Engineer: Which surface does this minibinder cover on its target, a heavy-metal-associated domain-containing protein from Thermus?

The target sequence is: MNRVMIGIRGEPTPEGMARILSALRRLEGVQSAQTTGPAQLLVEYDPQALTVMDLIRTIREEGFLAGML

The starting binder, 94 residues long, is: SNKFKVKKVDPEGAKDFPEVGDLLAELEEARENGDDDEYDDAEDAIFDWLAKEEQSGAAEITWVEDDDDENAAILTLKKRSDPSKTLTVTIKAV

Predicted complex (target, then binder):
């Protein structure tokens, strides 16, 4: 099980963050996703199931650019 | 807000990672031309390549915030077999 801290660019609204968290939590292999700040989140995931690039892609599909912290 | 602008690509790094280097050029050309279908195809191919490369472990991949631009991120690829072979790309949401 791996952990990654992710920052969201563009100062997302709380509603945007909620959409991101919902999308990440639906992914197979994501153990947990939670905010750690207004534009920061922490994801626990199974590296055999998916990659950090899959997480960034999922966030992108919600309309946001993300980066690892 | 639904497209990436490819702001900076290291030309020597693009030669070391020709698959994704070519896809990044295609993405920016499609964006400039307003060709939404080609843009979507290129973006999908880029993420498919990145996920496969991360899974294989052939390259170290980082995708981090750009400290100088709140709407940008920096993608860095470094070959584990030869860390001097590095591609750096600045990507901006537009």
């Amino acid at each position: 099980m791996n952990r990654v801290m992710i920052g969201i660019r563009g100062e997302p609204t709380p509603e945007g963050m909620a959409r991101i968290l919902s999308a990440l939590r639906r992914l197979e292999g994501v153990q947990s996703a939670q905010t750690t700040g207004p534009a920061q989140l922490l994801v626990e995931y199974d590296p055999q199931a998916l990659t950090v690039m899959d997480l960034i892609r999922t966030i992108r599909e919600e309309g946001f650019l993300a980066g690892m912290l | 807000s639904n497209k990436f602008k490819v702001k900076k690509v290291d030309p020597e790094g693009a030669k070391d990672f020709p698959e994704v280097g070519d896809l990044l050029a295609e993405l920016e050309e499609a964006r400039e031309n307003g060709d939404d279908d080609e843009y979507d195809d290129a973006e999908d191919a880029i993420f498919d390549w990145l996920a496969k490369e991360e899974q294989s472990g052939a390259a170290e991949i980082t995708w981090v915030e750009d400290d100088d631009d709140e709407n940008a991120a920096i993608l860095t690829l470094k070959k584990r077999s030869d860390p001097s072979k590095t591609l750096t790309v600045t990507i901006k949401a537009v």

Analyst: It covers a target helix bearing Met53, Ile56, Arg57 and Arg60, the stretch from Leu65 to Leu69, and a patch around Gly7 and Arg9. The binder's third helix and second strand supply much of the contact. All the structures and effects I describe are computed predictions, and real binding may differ.

Engineer: With the start as our reference, is the design with leucine 50 to phenylalanine and valine 64 to serine a stronger binder?

Analyst: No, it's predicted to be weaker. In the reference, binder Leu50 rests against target Met53, and binder Val64 against target Met68. The variant has no reliable pose, so crowding by the ring and lost nonpolar contact at the serine are only possibilities.

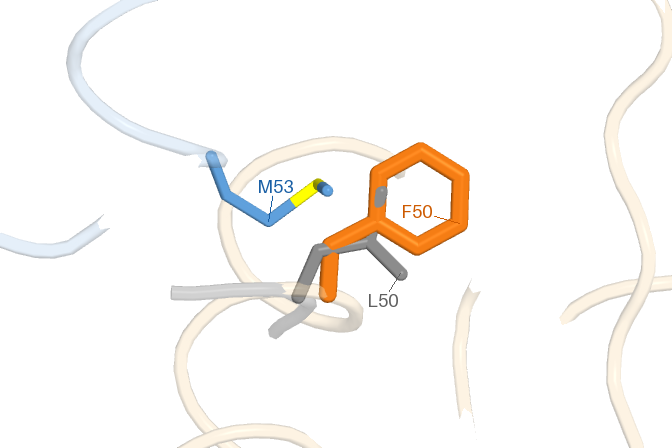
Leucine 50 to phenylalanine beside target Met53, with the old side chain gray, the new one orange and the target blue. Dashes in these pictures mark polar contacts in a single prediction; the text follows the consensus of the predictions, so the two can differ.

Engineer: Tell me whether tyrosine 39 to lysine with phenylalanine 47 to tyrosine gains or loses affinity.

Analyst: It loses a great deal of predicted affinity. On the binder's third helix, Tyr39 grazes target Arg60, while Phe47 lies against target Arg57 and Arg60. The variant can't be placed with confidence, and the two changes can't be separated here.

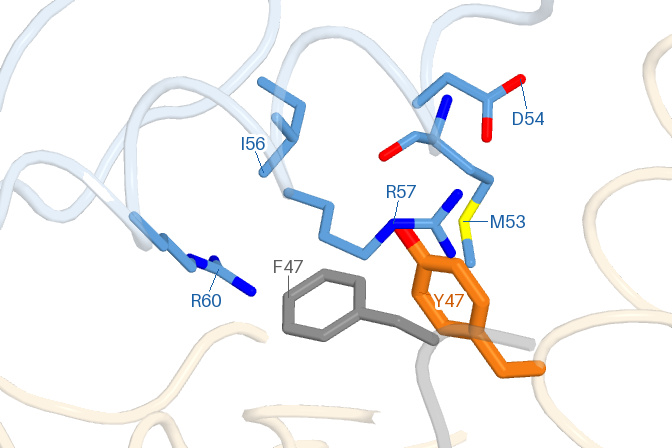
Phenylalanine 47 to tyrosine, with target Met53, Arg57 and Arg60.

Engineer: Say the binder carries alanine 51 to leucine and glutamine 55 to phenylalanine. Gain, loss, or no real change?

Analyst: A large computed loss, with no dependable pose. In the third helix, Ala51 has no lasting contact and Gln55 only brushes target Thr51, so the old contacts don't explain it.

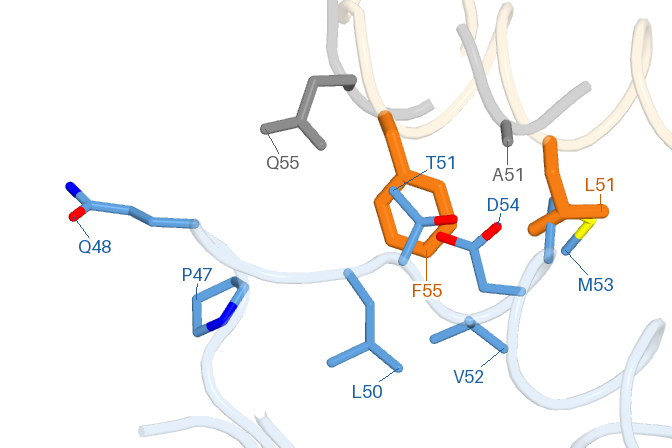
Alanine 51 to leucine and glutamine 55 to phenylalanine, overlaid on the earlier pose near target Gln48, Thr51 and Asp54.

Engineer: Any binding penalty from aspartate 44 to leucine with glutamate 70 to tryptophan?

Analyst: Yes, a heavy one is predicted. Binder Asp44 forms a salt bridge with target Arg57, which leucine cannot do. Binder Glu70, in a loop, makes backbone hydrogen bonds with target Arg9 and Gly10, which a bulky ring might disturb. The new pose is uncertain, and either change could be responsible.

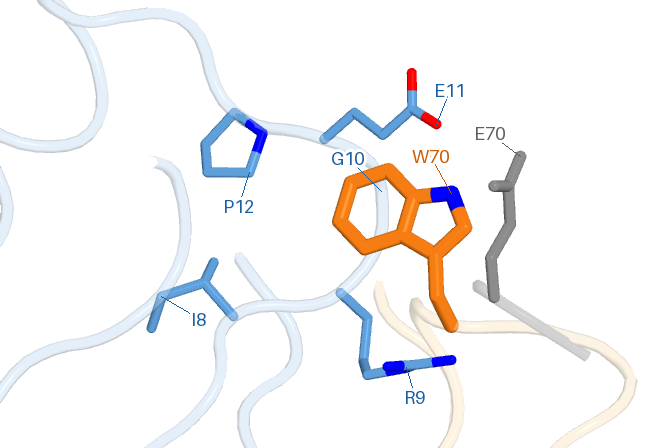
Glutamate 70 to tryptophan, overlaid on the earlier pose near target Arg9, Gly10 and Glu11.

Engineer: Could phenylalanine 4 to glutamine with glutamine 55 to tyrosine boost binding?

Analyst: No, it's expected to reduce binding sharply, and no clear pose emerges. Phe4, on the binder's first strand, sits against target Arg60 and Leu65. A polar amide may suit that spot poorly, though the tyrosine near target Thr51 could also contribute.

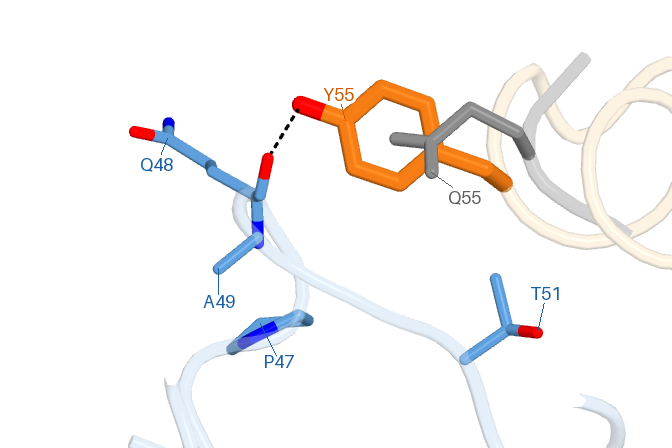
Glutamine 55 to tyrosine, with target Pro47, Gln48, Ala49 and Thr51.

Engineer: Does phenylalanine 4 to tyrosine alone make a stronger binder?

Analyst: No, a far weaker one in the prediction, without a trustworthy pose. Only a hydroxyl is added, which suggests that the space by target Arg60 and Leu65 tolerates extra polarity or length badly.

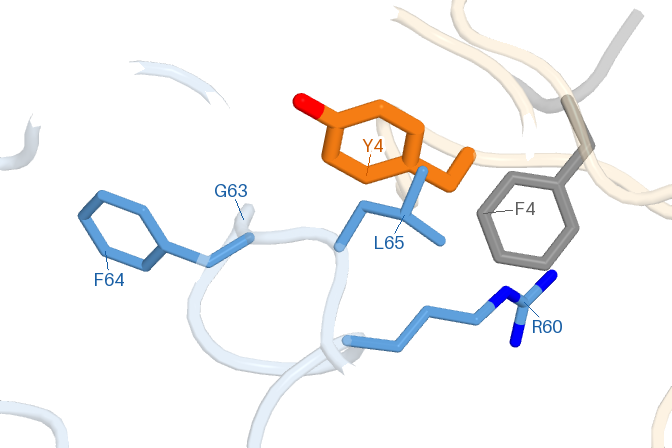
Phenylalanine 4 to tyrosine, with target Arg60, Gly63, Phe64 and Leu65.

Engineer: Tell me whether glutamate 65 to phenylalanine gains or loses affinity.

Analyst: It gains a great deal of predicted affinity and becomes the reference. On the binder's second strand, Glu65 touches target Gly7, Arg9 and Leu69, with a salt bridge to Arg9. The ring gives up the bridge, keeps those neighbors and adds target Ile8, Leu65, Ala66 and Gly67. Small target residues probably leave a shallow surface that a flat ring covers well.

Elsewhere, binder Gln55 gains a hydrogen bond to the backbone of target Gln48. There are apparent costs too: binder Asp66 and Asp69 lose backbone hydrogen bonds to target Arg9, binder Trp63 leaves target Leu65, and binder Asp44 nears the like-charged target Glu61.

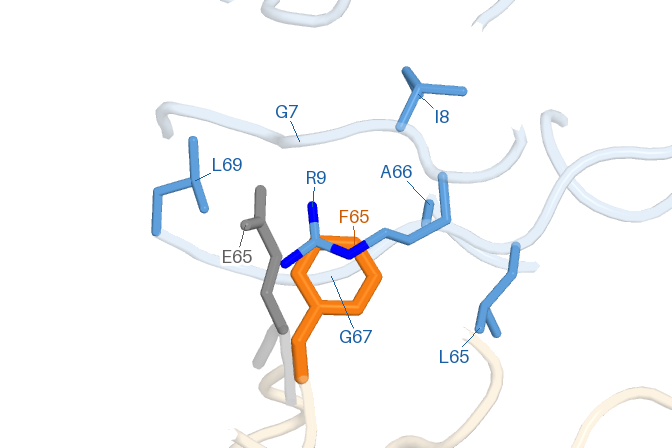
Glutamate 65 to phenylalanine, with target Gly7, Ile8, Arg9, Leu65, Ala66, Gly67 and Leu69.

Engineer: Say we add glutamate 54 to methionine. Gain, loss, or no real change?

Analyst: No real change is predicted, so the reference stays. Binder Glu54 lies against target Thr51. Methionine keeps that contact and also reaches target Met53, without evident benefit.

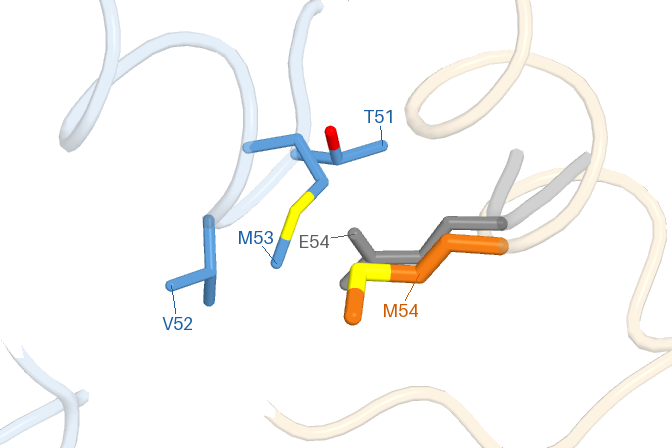
Glutamate 54 to methionine, with target Thr51, Val52 and Met53.

Engineer: Any penalty from phenylalanine 4 to tryptophan with tyrosine 39 to glutamate?

Analyst: Yes, a large modelled penalty. Tryptophan may be too big for the space by target Arg60 and Leu65, but the binder also loses the Tyr39 ring near that arginine. With no reliable pose, the cause stays open.

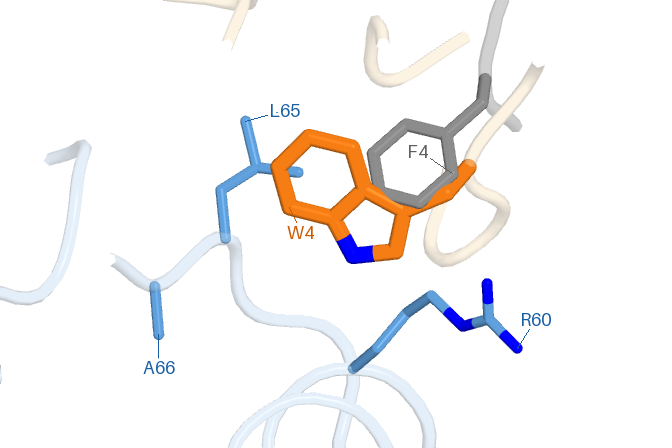
Phenylalanine 4 to tryptophan, with target Arg60, Leu65 and Ala66.

Engineer: Could proline 11 to glutamate with lysine 52 to alanine boost binding?

Analyst: Yes, it's expected to, and both changes enter the reference. They sit in the binder's first and third helices, and neither position holds a steady target contact before or after, so contacts don't explain the gain. Helix stability might matter, as might a more negative binder facing the target's arginines.

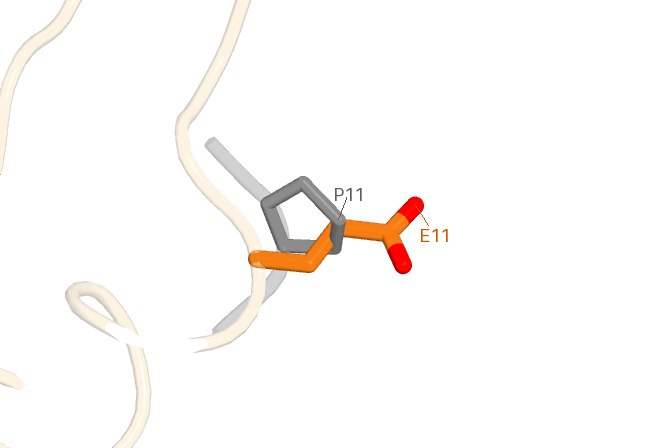
Proline 11 to glutamate, with no target residue near enough to draw.

Engineer: Is the design with asparagine 71 to aspartate a stronger binder?

Analyst: No, it's predicted to bind about as well, and the change isn't kept. This binder loop residue only skims target Leu65, whether neutral or charged.

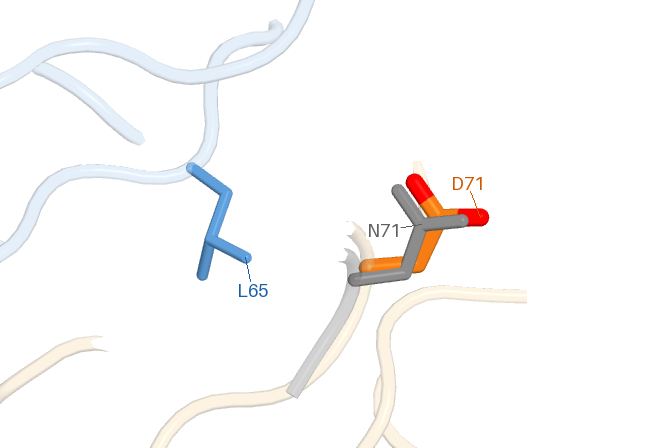
Asparagine 71 to aspartate, with target Leu65.

Engineer: Does valine 64 to isoleucine gain or lose affinity?

Analyst: Neither; computed affinity is about level, and the binder keeps Val64. Valine rests on target Met68, while isoleucine, though larger, makes only glancing contact.

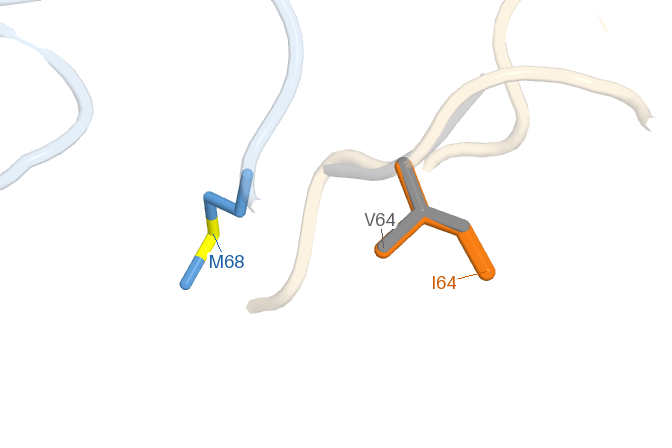
Valine 64 to isoleucine, with target Met68.

Engineer: Say we take phenylalanine 47 to tyrosine by itself. Gain, loss, or no real change?

Analyst: A predicted loss. In this reference, binder Phe47 nestles against target Met53, Ile56 and Arg57, and tyrosine retains only Arg57. Binder Asn2 and Glu43 also lose their links to target Arg60, and binder Asp44 its backbone hydrogen bond to target Arg57. The hydroxyl probably fits poorly in this largely nonpolar spot.

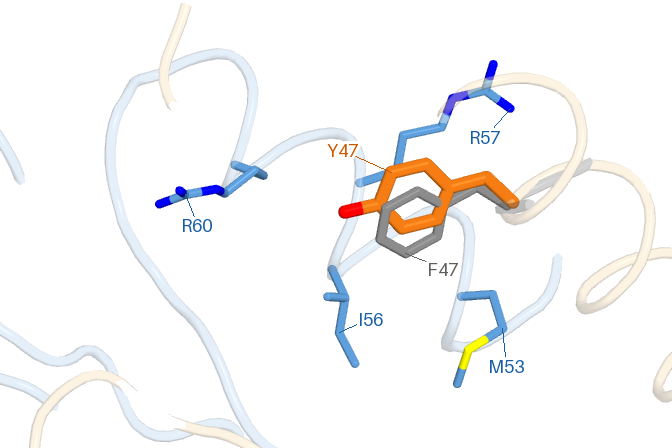
Phenylalanine 47 to tyrosine, with target Met53, Ile56, Arg57 and Arg60.

Engineer: Any penalty from isoleucine 61 to valine?

Analyst: None is predicted, and no bonus either, so the reference stands. Both side chains reach target Met53 from the binder's second strand, suggesting that the extra carbon is dispensable.

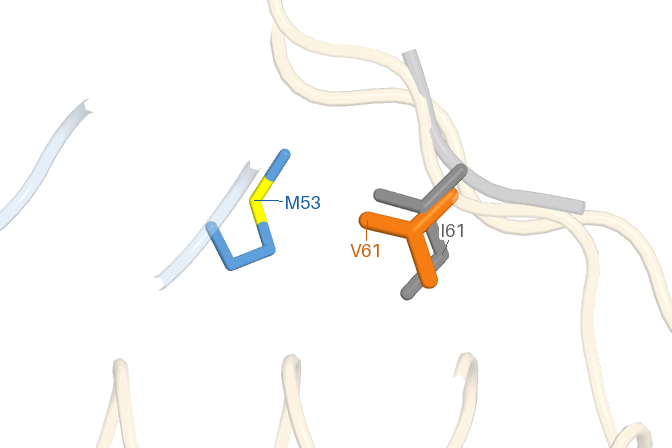
Isoleucine 61 to valine, with target Met53.

Engineer: Could phenylalanine 47 to histidine boost binding?

Analyst: No, it's expected to reduce binding greatly. Histidine stays against target Arg57 but lets go of Met53 and Ile56, and binder Asp44 loses its backbone hydrogen bond to that arginine. A smaller, polar ring apparently can't supply the same hydrophobic contact.

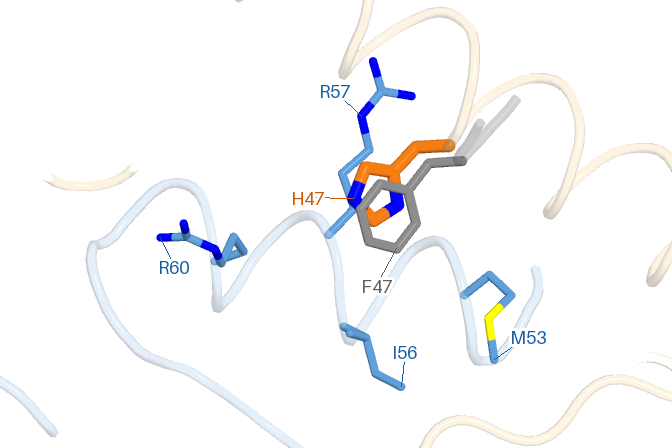
Phenylalanine 47 to histidine, with target Met53, Ile56, Arg57 and Arg60.

Engineer: Is the design with phenylalanine 4 to glutamate and glutamate 43 to aspartate stronger?

Analyst: No, it's modelled as far weaker. Binder Glu4 gains a salt bridge to target Arg60, and binder Asp43 preserves the existing one. However, position 4 loses target Leu65, and binder Asn2 loses its hydrogen bond to target Arg60. New contacts from binder Glu54 to target Val52 and Met53 don't compensate. Charge at position 4 may be the problem, but the shorter acid at 43 isn't ruled out.

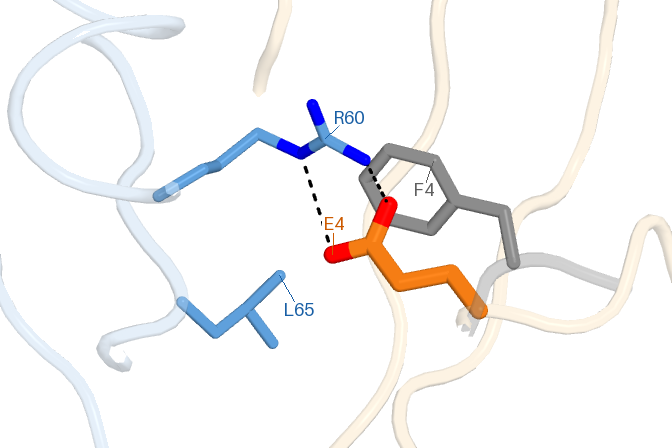
Phenylalanine 4 to glutamate, with target Arg60 and Leu65.

Engineer: Tell me whether phenylalanine 4 to leucine gains or loses affinity.

Analyst: It gains predicted affinity and becomes the reference. Leucine keeps target Arg60 and gives up target Leu65, which binder Ala93 now contacts. Binder Gln55 adds a hydrogen bond to the backbone of target Pro47. A compact nonpolar side chain may let the surfaces settle together, which fits the poor showing of designs with larger or more polar residues here.

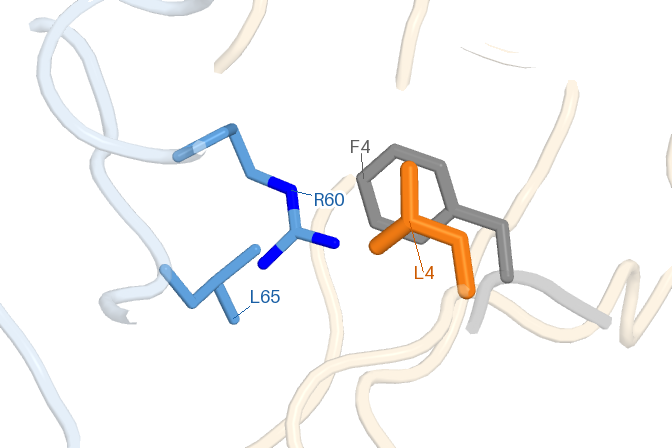
Phenylalanine 4 to leucine, with target Arg60 and Leu65.

Engineer: Say we introduce alanine 51 to arginine. Gain, loss, or no real change?

Analyst: A computed loss. Binder Ala51 lightly touches target Thr51, Met53 and Asp54, whereas arginine lies against Asp54 and forms a salt bridge. That pairing may not repay the cost of confining a long, charged side chain and stripping away its water.

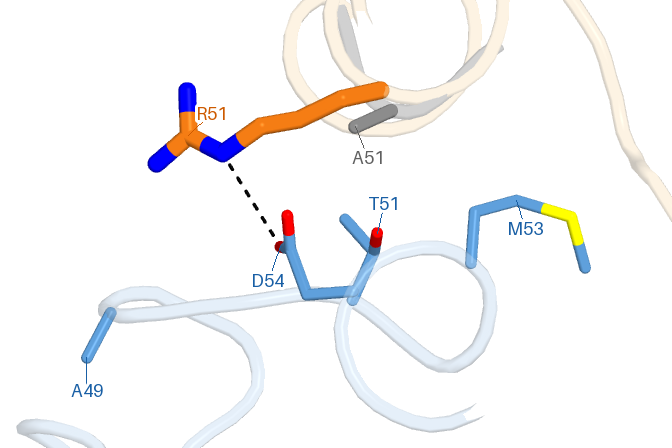
Alanine 51 to arginine, with target Ala49, Thr51, Met53 and Asp54.

Engineer: Any penalty from phenylalanine 47 to aspartate?

Analyst: Yes, a severe one is predicted. Aspartate forms salt bridges with target Arg57 and Arg60 but abandons Met53 and Ile56. Binder Asn2, Phe65 and Ala93 also lose contacts with target Arg60, Leu69 and Leu65, respectively. As with tyrosine and histidine, lost hydrophobic contact is the likely cause.

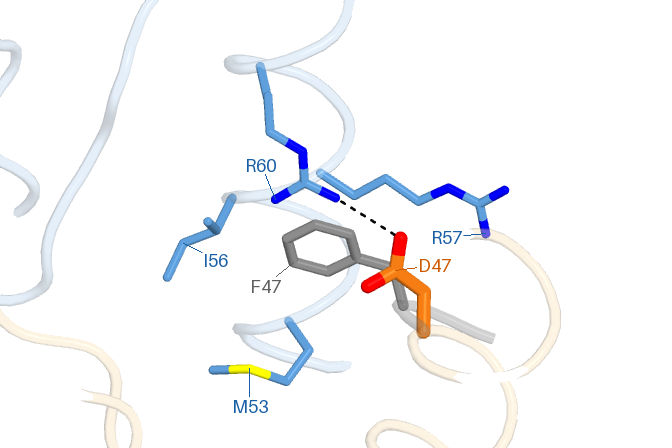
Phenylalanine 47 to aspartate, with target Met53, Ile56, Arg57 and Arg60.

Engineer: Which design comes out best overall?

Analyst: The one combining phenylalanine 4 to leucine, proline 11 to glutamate, lysine 52 to alanine and glutamate 65 to phenylalanine. It's predicted to bind far better than the start, with a confidently modelled interface.

Its sequence is: SNKLKVKKVDEEGAKDFPEVGDLLAELEEARENGDDDEYDDAEDAIFDWLAAEEQSGAAEITWVFDDDDENAAILTLKKRSDPSKTLTVTIKAV

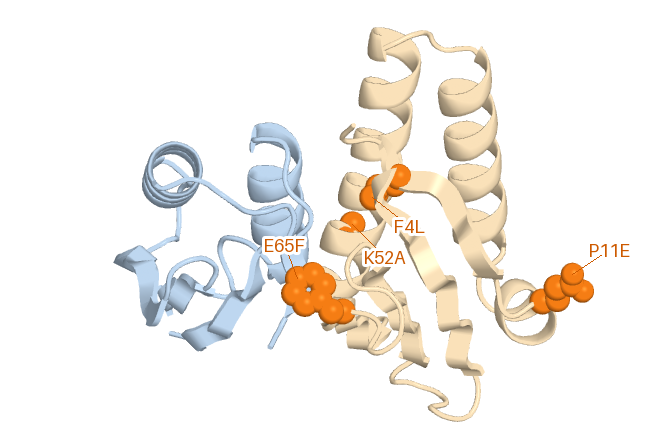
The final complex, with the target pale blue, the binder pale orange and side chains that differ from the start as orange spheres.

Engineer: So what does this target want from a binder?

Analyst: The predictions favor well-fitted nonpolar side chains at three binder positions: phenylalanine at 65 over target Gly7 and Gly67, phenylalanine at 47 against target Met53 and Ile56, and leucine at 4 beside target Arg60. Binder Leu50, Ile61 and Trp63 surround target Met53, and Trp63 also hydrogen bonds to the target backbone at Ala66 and Met68. Binder Glu43, Asp44 and Asp48 pair with the arginines of the target helix, though no design isolates their worth.

Modest changes at binder positions 54, 61, 64 and 71 can be tolerated without predicted gain. The predictions disfavor polar groups at 4 or 47, even a single hydroxyl, along with arginine at 51 and probably extra bulk at 4. Above all, they favor keeping the target's nonpolar patches covered over trading that cover for salt bridges.